Engineer: The target, a PspA-associated domain-containing protein, has this sequence: MIIRIMGEGQFDVENVDQDLLQKYDNQVEDAVNAGNEEAARTALKALHEYVTANGKAVADDYLGSSDVVIPFVDATLAEIAELLTGEGFIPDPA

The starting minibinder has this one: SPRERRIEEVAEELVELYAKGDPEGAEEARRILLEFLRKNGLEKFEANPESFLADMAKLGIPPEEQVVLFVRDIEYLLEAQAQ

Here is the predicted structure of the unmutated complex.
């Protein structure tokens, strides 16, 4: 799975802990649903840091699209909410 | 004297060209973006603007907003390289 983090690039997360990835994603969704901008920004930053620290960076000249797009670290609640699907940024497994 | 263009000024021009809604406006917008990237040492992104813009289009983001987000993305990448 390829995740684009706006402002950071694309990352291959196939080999990360998928339950932990989903936990970070759920924390962003929960904060946004609560209308808590500070919590949402903190959760979004934590998700960014997890993906960038544990994912494999994709080369800048890669032409493929992403499966998931995560907004800029300084995105507003409205910008974050636009990208959420009711299952966070990262779809739950069926 | 003329100053180097700011990324926001480039984004505004690109938005206007996309708003024309014709293929020649889009082609001109692409030329302006590529010239901006070259002048700022960002020519490596010439192969990748389509990937970013394709991701934004999949999200249903309007073309003019896609350009603004792409320029913002480039600013972040520039700052990361300056480390």
């Amino acid at each position: 799975m390829i995740i684009r983090i706006m402002g950071e690039g694309q990352f291959d997360v196939e080999n990360v802990d998928q339950d932990l990835l989903q936990k970070y994603d759920n924390q962003v969704e929960d904060a946004v649903n609560a209308g808590n901008e500070e919590a949402a920004r903190t959760a979004l930053k934590a998700l960014h840091e997890y993906v960038t620290a544990n994912g494999k960076a994709v080369a800048d000249d890669y032409l493929g699209s992403s499966d998931v797009v995560i907004p800029f670290v300084d995105a507003t609640l409205a910008e974050i909410a636009e990208l959420l699907t009711g299952e966070g940024f990262i779809p739950d497994p069926a | 004297s003329p100053r180097e263009r700011r990324i926001e000024e480039v984004a505004e021009e690109l938005v206007e060209l996309y708003a024309k809604g014709d293929p020649e406006g889009a082609e001109e917008a692409r030329r302006i973006l590529l010239e901006f990237l070259r002048k700022n040492g960002l020519e490596k992104f010439e192969a990748n603007p389509e990937s970013f813009l394709a991701d934004m289009a999949k999200l249903g983001i309007p073309p003019e907003e896609q350009v603004v987000l792409f320029v913002r993305d480039i600013e972040y990448l520039l700052e990361a390289q300056a480390q």

Where do they meet?

Analyst: Binder helices 3 and 4 lie against a patch of target strands, loops and helix. The target offers a positive Arg4, nonpolar Met6, Leu63, Val69 and Phe72, and acidic Asp60, Asp74, Glu79 and Glu82. Every structure here, and every verdict on binding, is computed rather than measured.

Engineer: Is isoleucine in place of the binder's Ser51 likely to harm binding?

Analyst: No, it is predicted to be neutral. This helix 3 serine hydrogen-bonds to target Arg4 and the Gly64 backbone, while isoleucine rests against target Leu63. Nonpolar contact may compensate for the lost bonds. The starting design remains the current lead.

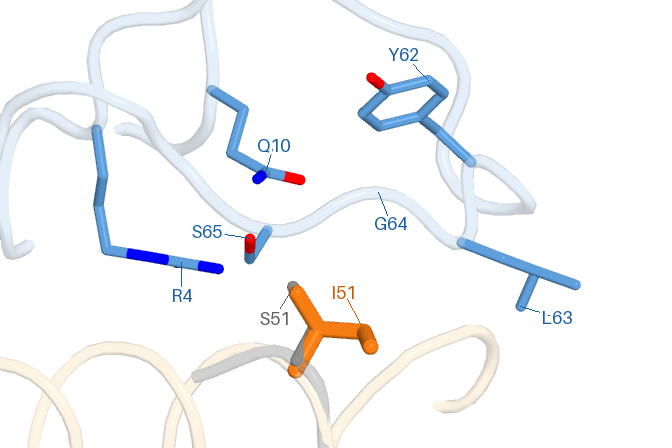
Isoleucine in place of Ser51 near target Arg4, Leu63 and Gly64, with the old side chain gray, the new one orange and target residues blue. The close-ups each come from a single predicted structure, whose polar contacts are dashed; the text follows the consensus of the predictions, so the two can differ.

Engineer: Give me a call on isoleucine in place of Asn48 with glutamate in place of Phe52: keep, cut or indifferent?

Analyst: Cut; predicted binding falls sharply, and no reliable bound structure emerges. In helix 3, Asn48 only grazes target Asp60 and Tyr62, while Phe52 lies against target Arg4. Replacing that ring with a charge may be costly, but the two effects can't be separated.

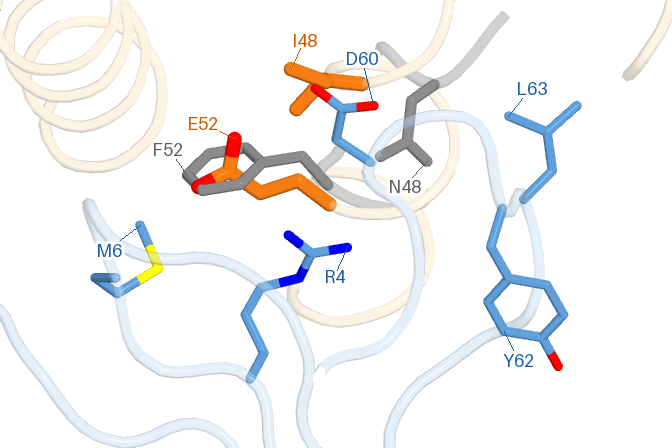
Isoleucine in place of Asn48 and glutamate in place of Phe52, near target Arg4, Met6 and Asp60.

Engineer: Does methionine in place of Asp55 make the binder stickier?

Analyst: No, far less sticky in the prediction, with no dependable pose. From helix 3, Asp55 forms a salt bridge with target Arg4 and hydrogen-bonds to the side chain and backbone of target Ser66. Uncharged, greasy methionine is unlikely to replace that network.

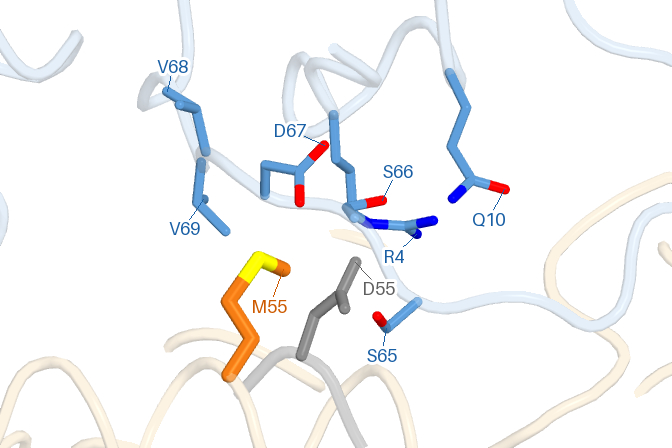
Methionine in place of Asp55, near target Arg4, Ser65, Ser66 and Val69.

Engineer: Would glycine in place of Ala47, plus isoleucine in place of Tyr76, hurt?

Analyst: Yes, predicted binding drops. Ala47 in helix 3 touches target Leu63, whereas glycine merely brushes target Asp60. Tyr76 in helix 4 covers target Gly7 and Phe72 and hydrogen-bonds to Asp74; isoleucine retains only Phe72. Either loss could be responsible.

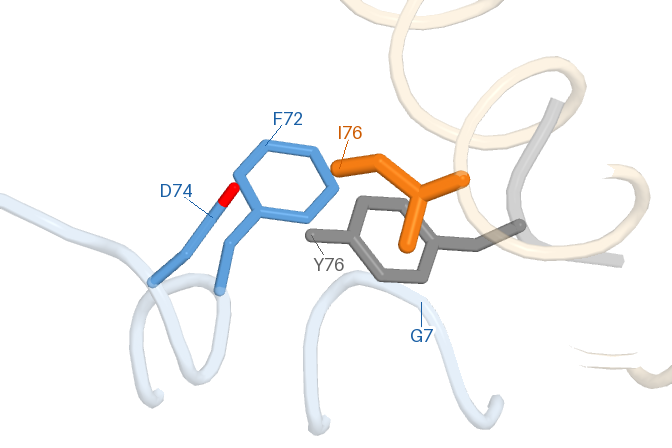
Isoleucine in place of Tyr76, near target Gly7, Phe72 and Asp74.

Engineer: What's your call on glutamate in place of Met56?

Analyst: Cut; computed binding is much worse, and the binder's placement becomes uncertain. Met56 in helix 3 nestles against target Met6 and Val69. Burying a charge among those nonpolar groups probably strips it of water with little in return.

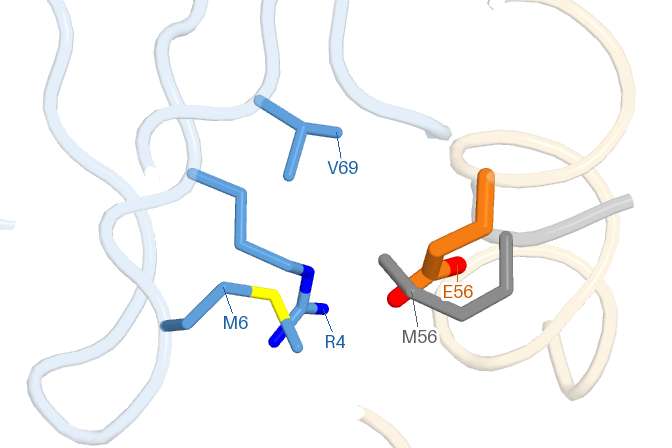
Glutamate in place of Met56, near target Arg4, Met6 and Val69.

Engineer: Is the binder stickier with glutamine in place of Asp55 and tyrosine in place of Leu69?

Analyst: No, it is predicted to be much less sticky, again without a trustworthy pose. Glutamine can hydrogen-bond but lacks the charge to pair with target Arg4, which fits the methionine result. Still, tyrosine could cause crowding in helix 4, where Leu69 just reaches target Met6 and Phe72.

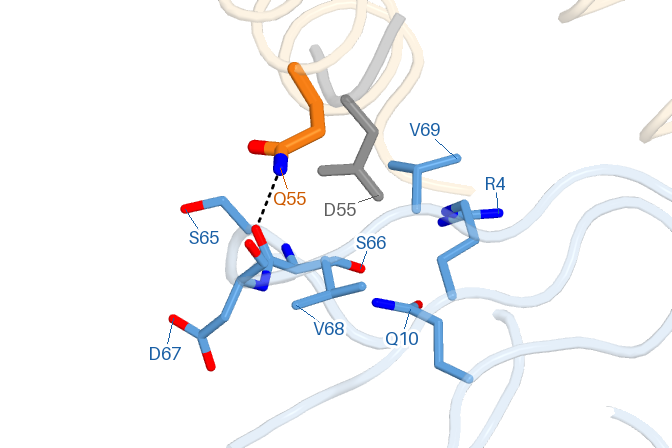
Glutamine in place of Asp55, near target Arg4, Ser66 and Val69.

Engineer: Is isoleucine in place of Arg72 likely to be harmful?

Analyst: No, likely neutral. Helix 4 loses its salt bridges to target Asp74 and Glu79 but still touches target Phe72. Binder Phe52 and Leu69 settle against target Met6, and binder Glu65 no longer sits near the like-charged target Glu82. Those shifts may offset the loss. The current lead stands.

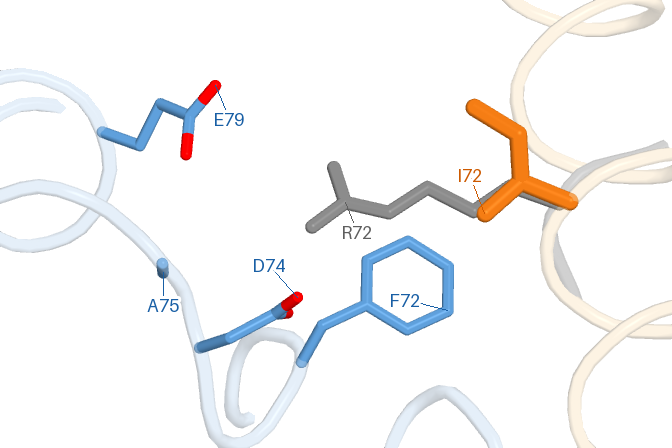
Isoleucine in place of Arg72, near target Phe72, Asp74 and Glu79.

Engineer: Keep or cut glutamine in place of Asn48?

Analyst: Keep; predicted binding improves. The longer side chain lies against target Asp60, which asparagine hardly reaches. Binder Phe52 also gains contact with target Met6, although Ser51 loses its bond to target Gly64. The extra reach may seat helix 3 better. This variant becomes the current lead.

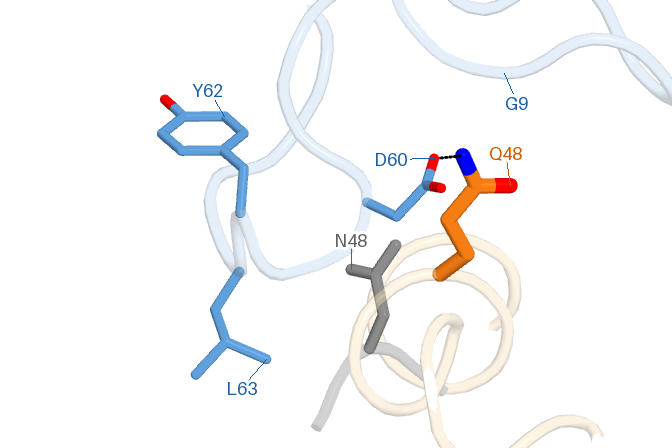
Glutamine in place of Asn48, near target Gly9, Asp60, Tyr62 and Leu63.

Engineer: Do valine in place of Lys44 and lysine in place of Tyr76 make it stickier?

Analyst: No, less sticky by prediction. Position 44, in the loop before helix 3, skims target Asp60 with either residue. Lys76 keeps tyrosine's contacts with target Gly7 and Phe72 and adds a salt bridge to Asp74, while binder Gln48 and Ser51 gain hydrogen bonds. These contacts don't account for the decline.

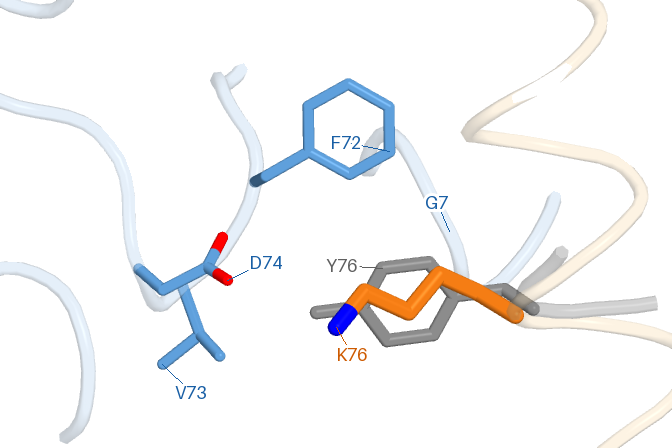
Lysine in place of Tyr76, near target Gly7, Phe72 and Asp74.

Engineer: Are threonine in place of Glu46 and alanine in place of Pro49 likely to do harm?

Analyst: No, they are predicted to help greatly. Neither helix 3 position holds a steady target contact, before or after. However, binder Gln48 now hydrogen-bonds to the target's Glu8 backbone and lies against Gly9, and binder Glu50 meets target Leu63, while binder Phe45 leaves target Asp60.

Proline restricts the backbone, and threonine can cap the start of a helix, so the pair may reshape this turn. Neither can be credited alone. Both join Gln48 in the current lead.

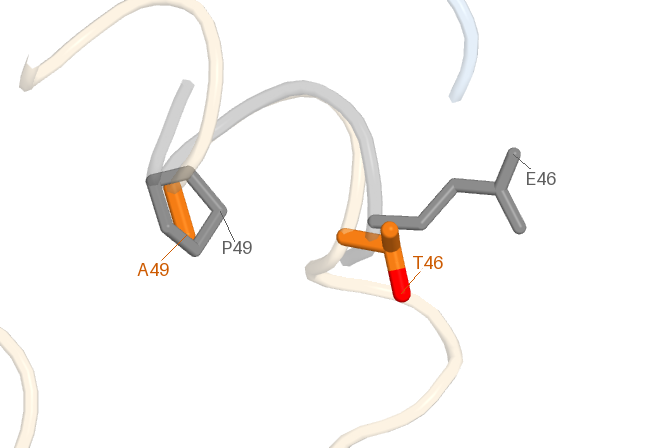
Threonine in place of Glu46 and alanine in place of Pro49, with no target residue close enough to draw.

Engineer: What's the call on valine in place of Lys44 by itself?

Analyst: Cut; predicted binding worsens greatly. Valine touches target Asp60 more than lysine does, but hydrogen bonds vanish between binder Gln48 and target Glu8, Ser51 and target Arg4, and Lys58 and target Ser65. Lysine may help position helix 3, perhaps through its attraction to the acidic target loop.

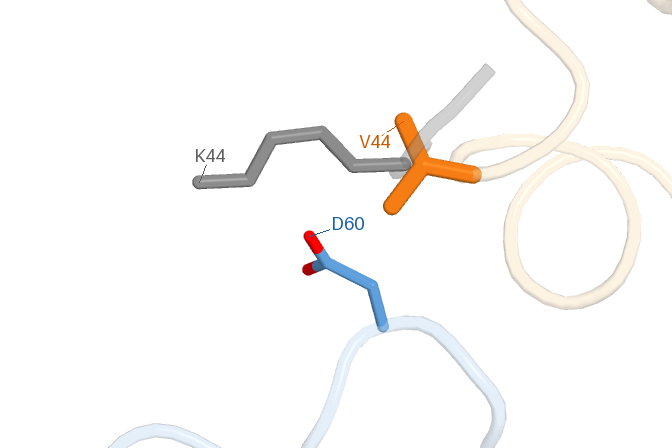
Valine in place of Lys44, near target Asp60.

Engineer: Does lysine in place of Tyr76, alone, add stickiness?

Analyst: No, the modelled binder is less sticky. Lysine still touches target Gly7 and Phe72, but tyrosine's hydrogen bond to Asp74 goes, with no salt bridge replacing it. Binder Gln48 and Ser51 also lose hydrogen bonds. A rigid ring probably fits here better than a flexible chain.

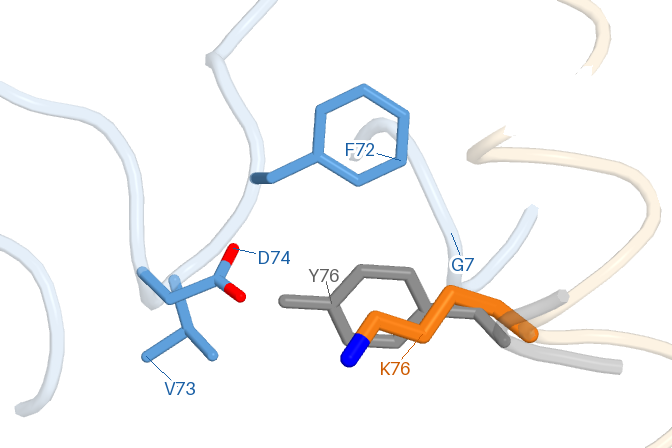
Lysine in place of Tyr76, beside target Gly7, Phe72 and Asp74.

Engineer: On this lead, is it harmful to combine valine in place of Lys44 with lysine in place of Tyr76?

Analyst: Yes, likely very harmful, consistent with each mutation alone. Valine scarcely meets target Asp60, and Lys76 makes no bond to target Asp74. Binder Gln48 also parts from target Glu8 and Gly9, and Glu50 from target Leu63.

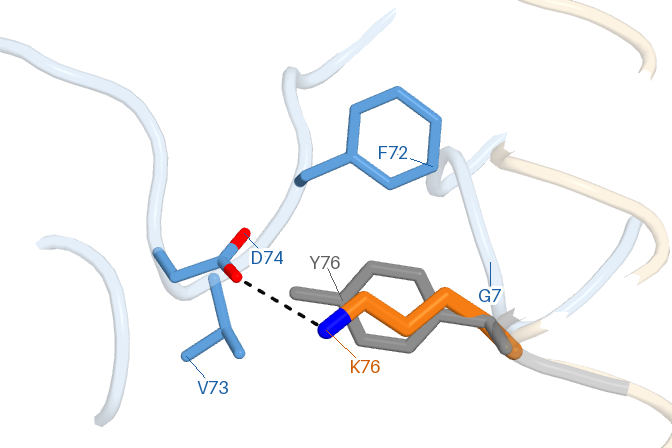
Lysine in place of Tyr76, with target Gly7, Phe72, Val73 and Asp74.

Engineer: Keep, cut or indifferent on tyrosine in place of Lys44?

Analyst: Cut; computed binding is far weaker. The ring leans on target Asp60 where lysine only brushes it, yet binder Gln48 and Glu50 lose those same contacts. Closer packing here apparently can't stand in for lysine.

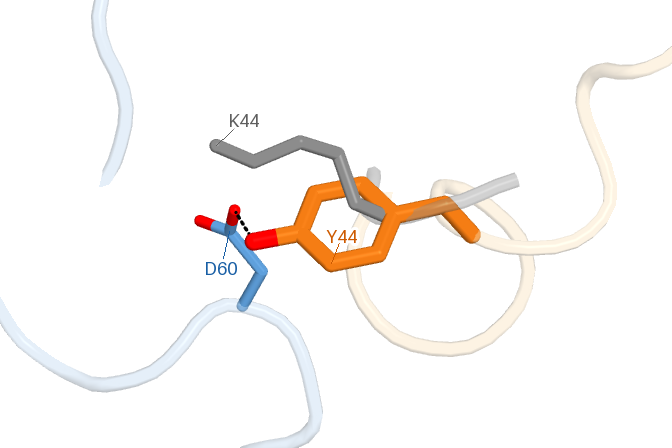
Tyrosine in place of Lys44, near target Asp60.

Engineer: Is it stickier with valine in place of Lys44 and serine in place of Pro62?

Analyst: No, predicted stickiness falls. Valine again presses on target Asp60, and binder Gln48 and Ser51 lose hydrogen bonds. The drop is smaller than with valine alone, so serine may soften it, but that loop position has no lasting target contact to show how.

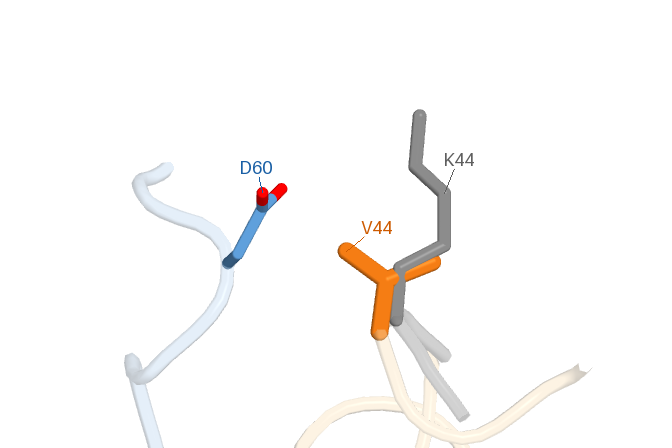
Valine in place of Lys44, beside target Asp60.

Engineer: Would isoleucine in place of Lys44 be harmful?

Analyst: Yes, the predicted loss is large. Like lysine, it hardly touches target Asp60, but binder Gln48 and Glu50 again lose their hold on target Glu8, Gly9 and Leu63. Valine, tyrosine and isoleucine differ in shape and all lack a charge, which suggests lysine's charge matters even without close contact.

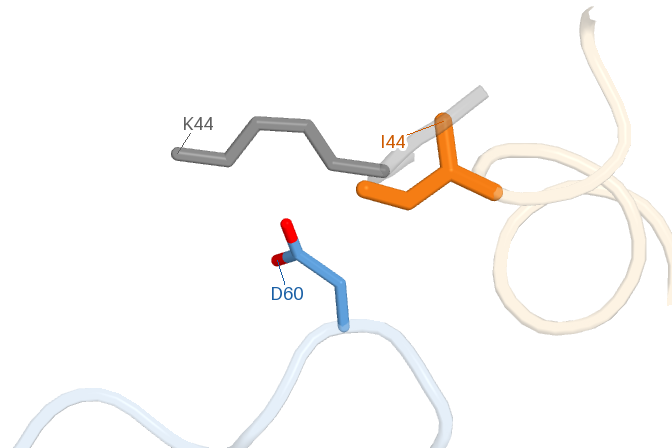
Isoleucine in place of Lys44, near target Asp60.

Engineer: Your call on glycine in place of Gln66 with lysine in place of Tyr76?

Analyst: Cut; predicted binding drops steeply. Lys76 forms a salt bridge with target Asp74, but binder Gln48 shifts from target Glu8 and Gly9 to Asp60. Position 66 has no stable target contact with either residue. As this is worse than Lys76 alone, glycine may be loosening helix 4.

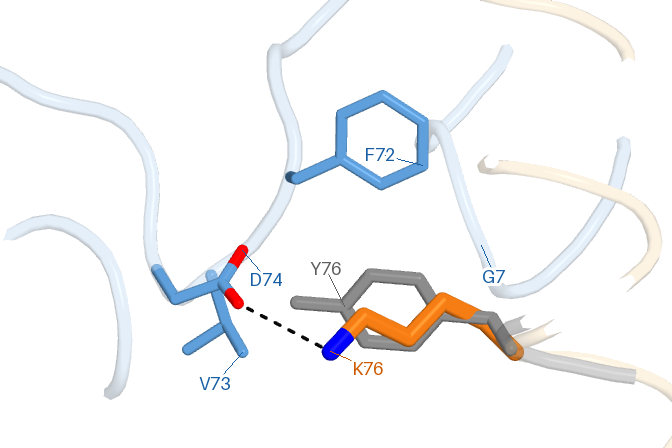
Lysine in place of Tyr76, next to target Gly7, Phe72 and Asp74.

Engineer: Do arginine in place of Glu65 and lysine in place of Tyr76 make it stickier?

Analyst: No, about equally sticky in the prediction. Glu65 in helix 4 sits near the like-charged target Glu82, whereas arginine forms salt bridges with target Glu79 and Glu82. Lys76 pairs with target Asp74. Since Lys76 alone does worse, arginine plausibly compensates. Binder Gln48 loses its bond to target Glu8 here too, so that loss needn't mean a decline. The current lead stays.

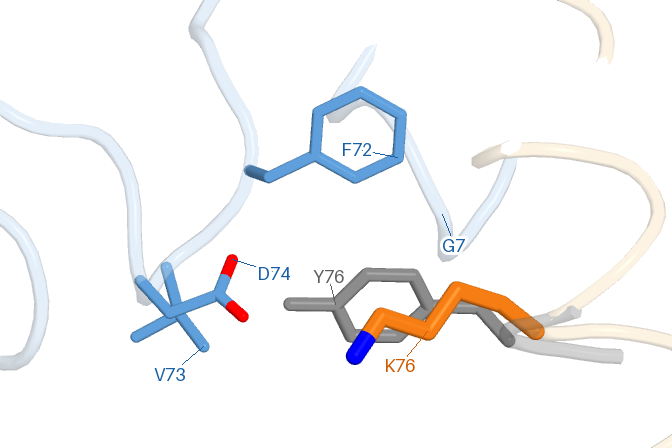
Lysine in place of Tyr76, close to target Gly7, Phe72 and Asp74.

Engineer: Is isoleucine in place of Leu34 likely to harm binding?

Analyst: No, likely neutral. This is a conservative swap in helix 2, and neither residue makes steady contact with the target. It isn't carried forward.

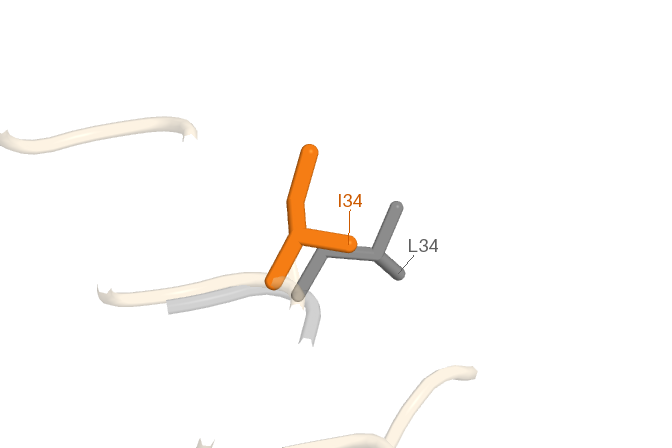
Isoleucine in place of Leu34, with no target residue near enough to draw.

Engineer: Which design comes out best overall?

Analyst: The one with threonine in place of Glu46, glutamine in place of Asn48 and alanine in place of Pro49. It is predicted to bind far better than the start, with a confidently modelled interface. Its sequence is: SPRERRIEEVAEELVELYAKGDPEGAEEARRILLEFLRKNGLEKFTAQAESFLADMAKLGIPPEEQVVLFVRDIEYLLEAQAQ

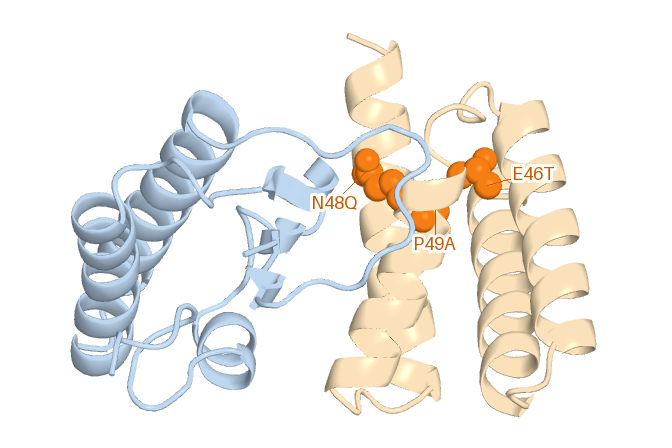
The whole final complex, with the target pale blue, the binder pale orange and the side chains that differ from the start as orange spheres.

Engineer: So what does this target want from a binder?

Analyst: The predictions favor a helix 3 with aspartate at 55 for target Arg4 and Ser66, and nonpolar methionine at 56 against target Met6. Phe52 also covers target Arg4 and Met6, though it is never changed alone. They favor glutamine at 48 reaching target Glu8 and Gly9, supported by the Thr46 and Ala49 pair, and lysine at 44 near target Asp60.

On helix 4, they favor tyrosine at 76 over target Gly7 and Phe72. A positive residue at 65 may suit target Glu79 and Glu82, but it is untested alone. Positions 51 and 72 each tolerate isoleucine.

The changes they disfavor are removing the charge at 44 or 55, putting a charge at 56, replacing the ring at 76 and, less certainly, putting glycine at 66. An added contact or salt bridge is no guarantee of better predicted binding, and residues that hardly touch the target can matter greatly, probably by positioning those that do.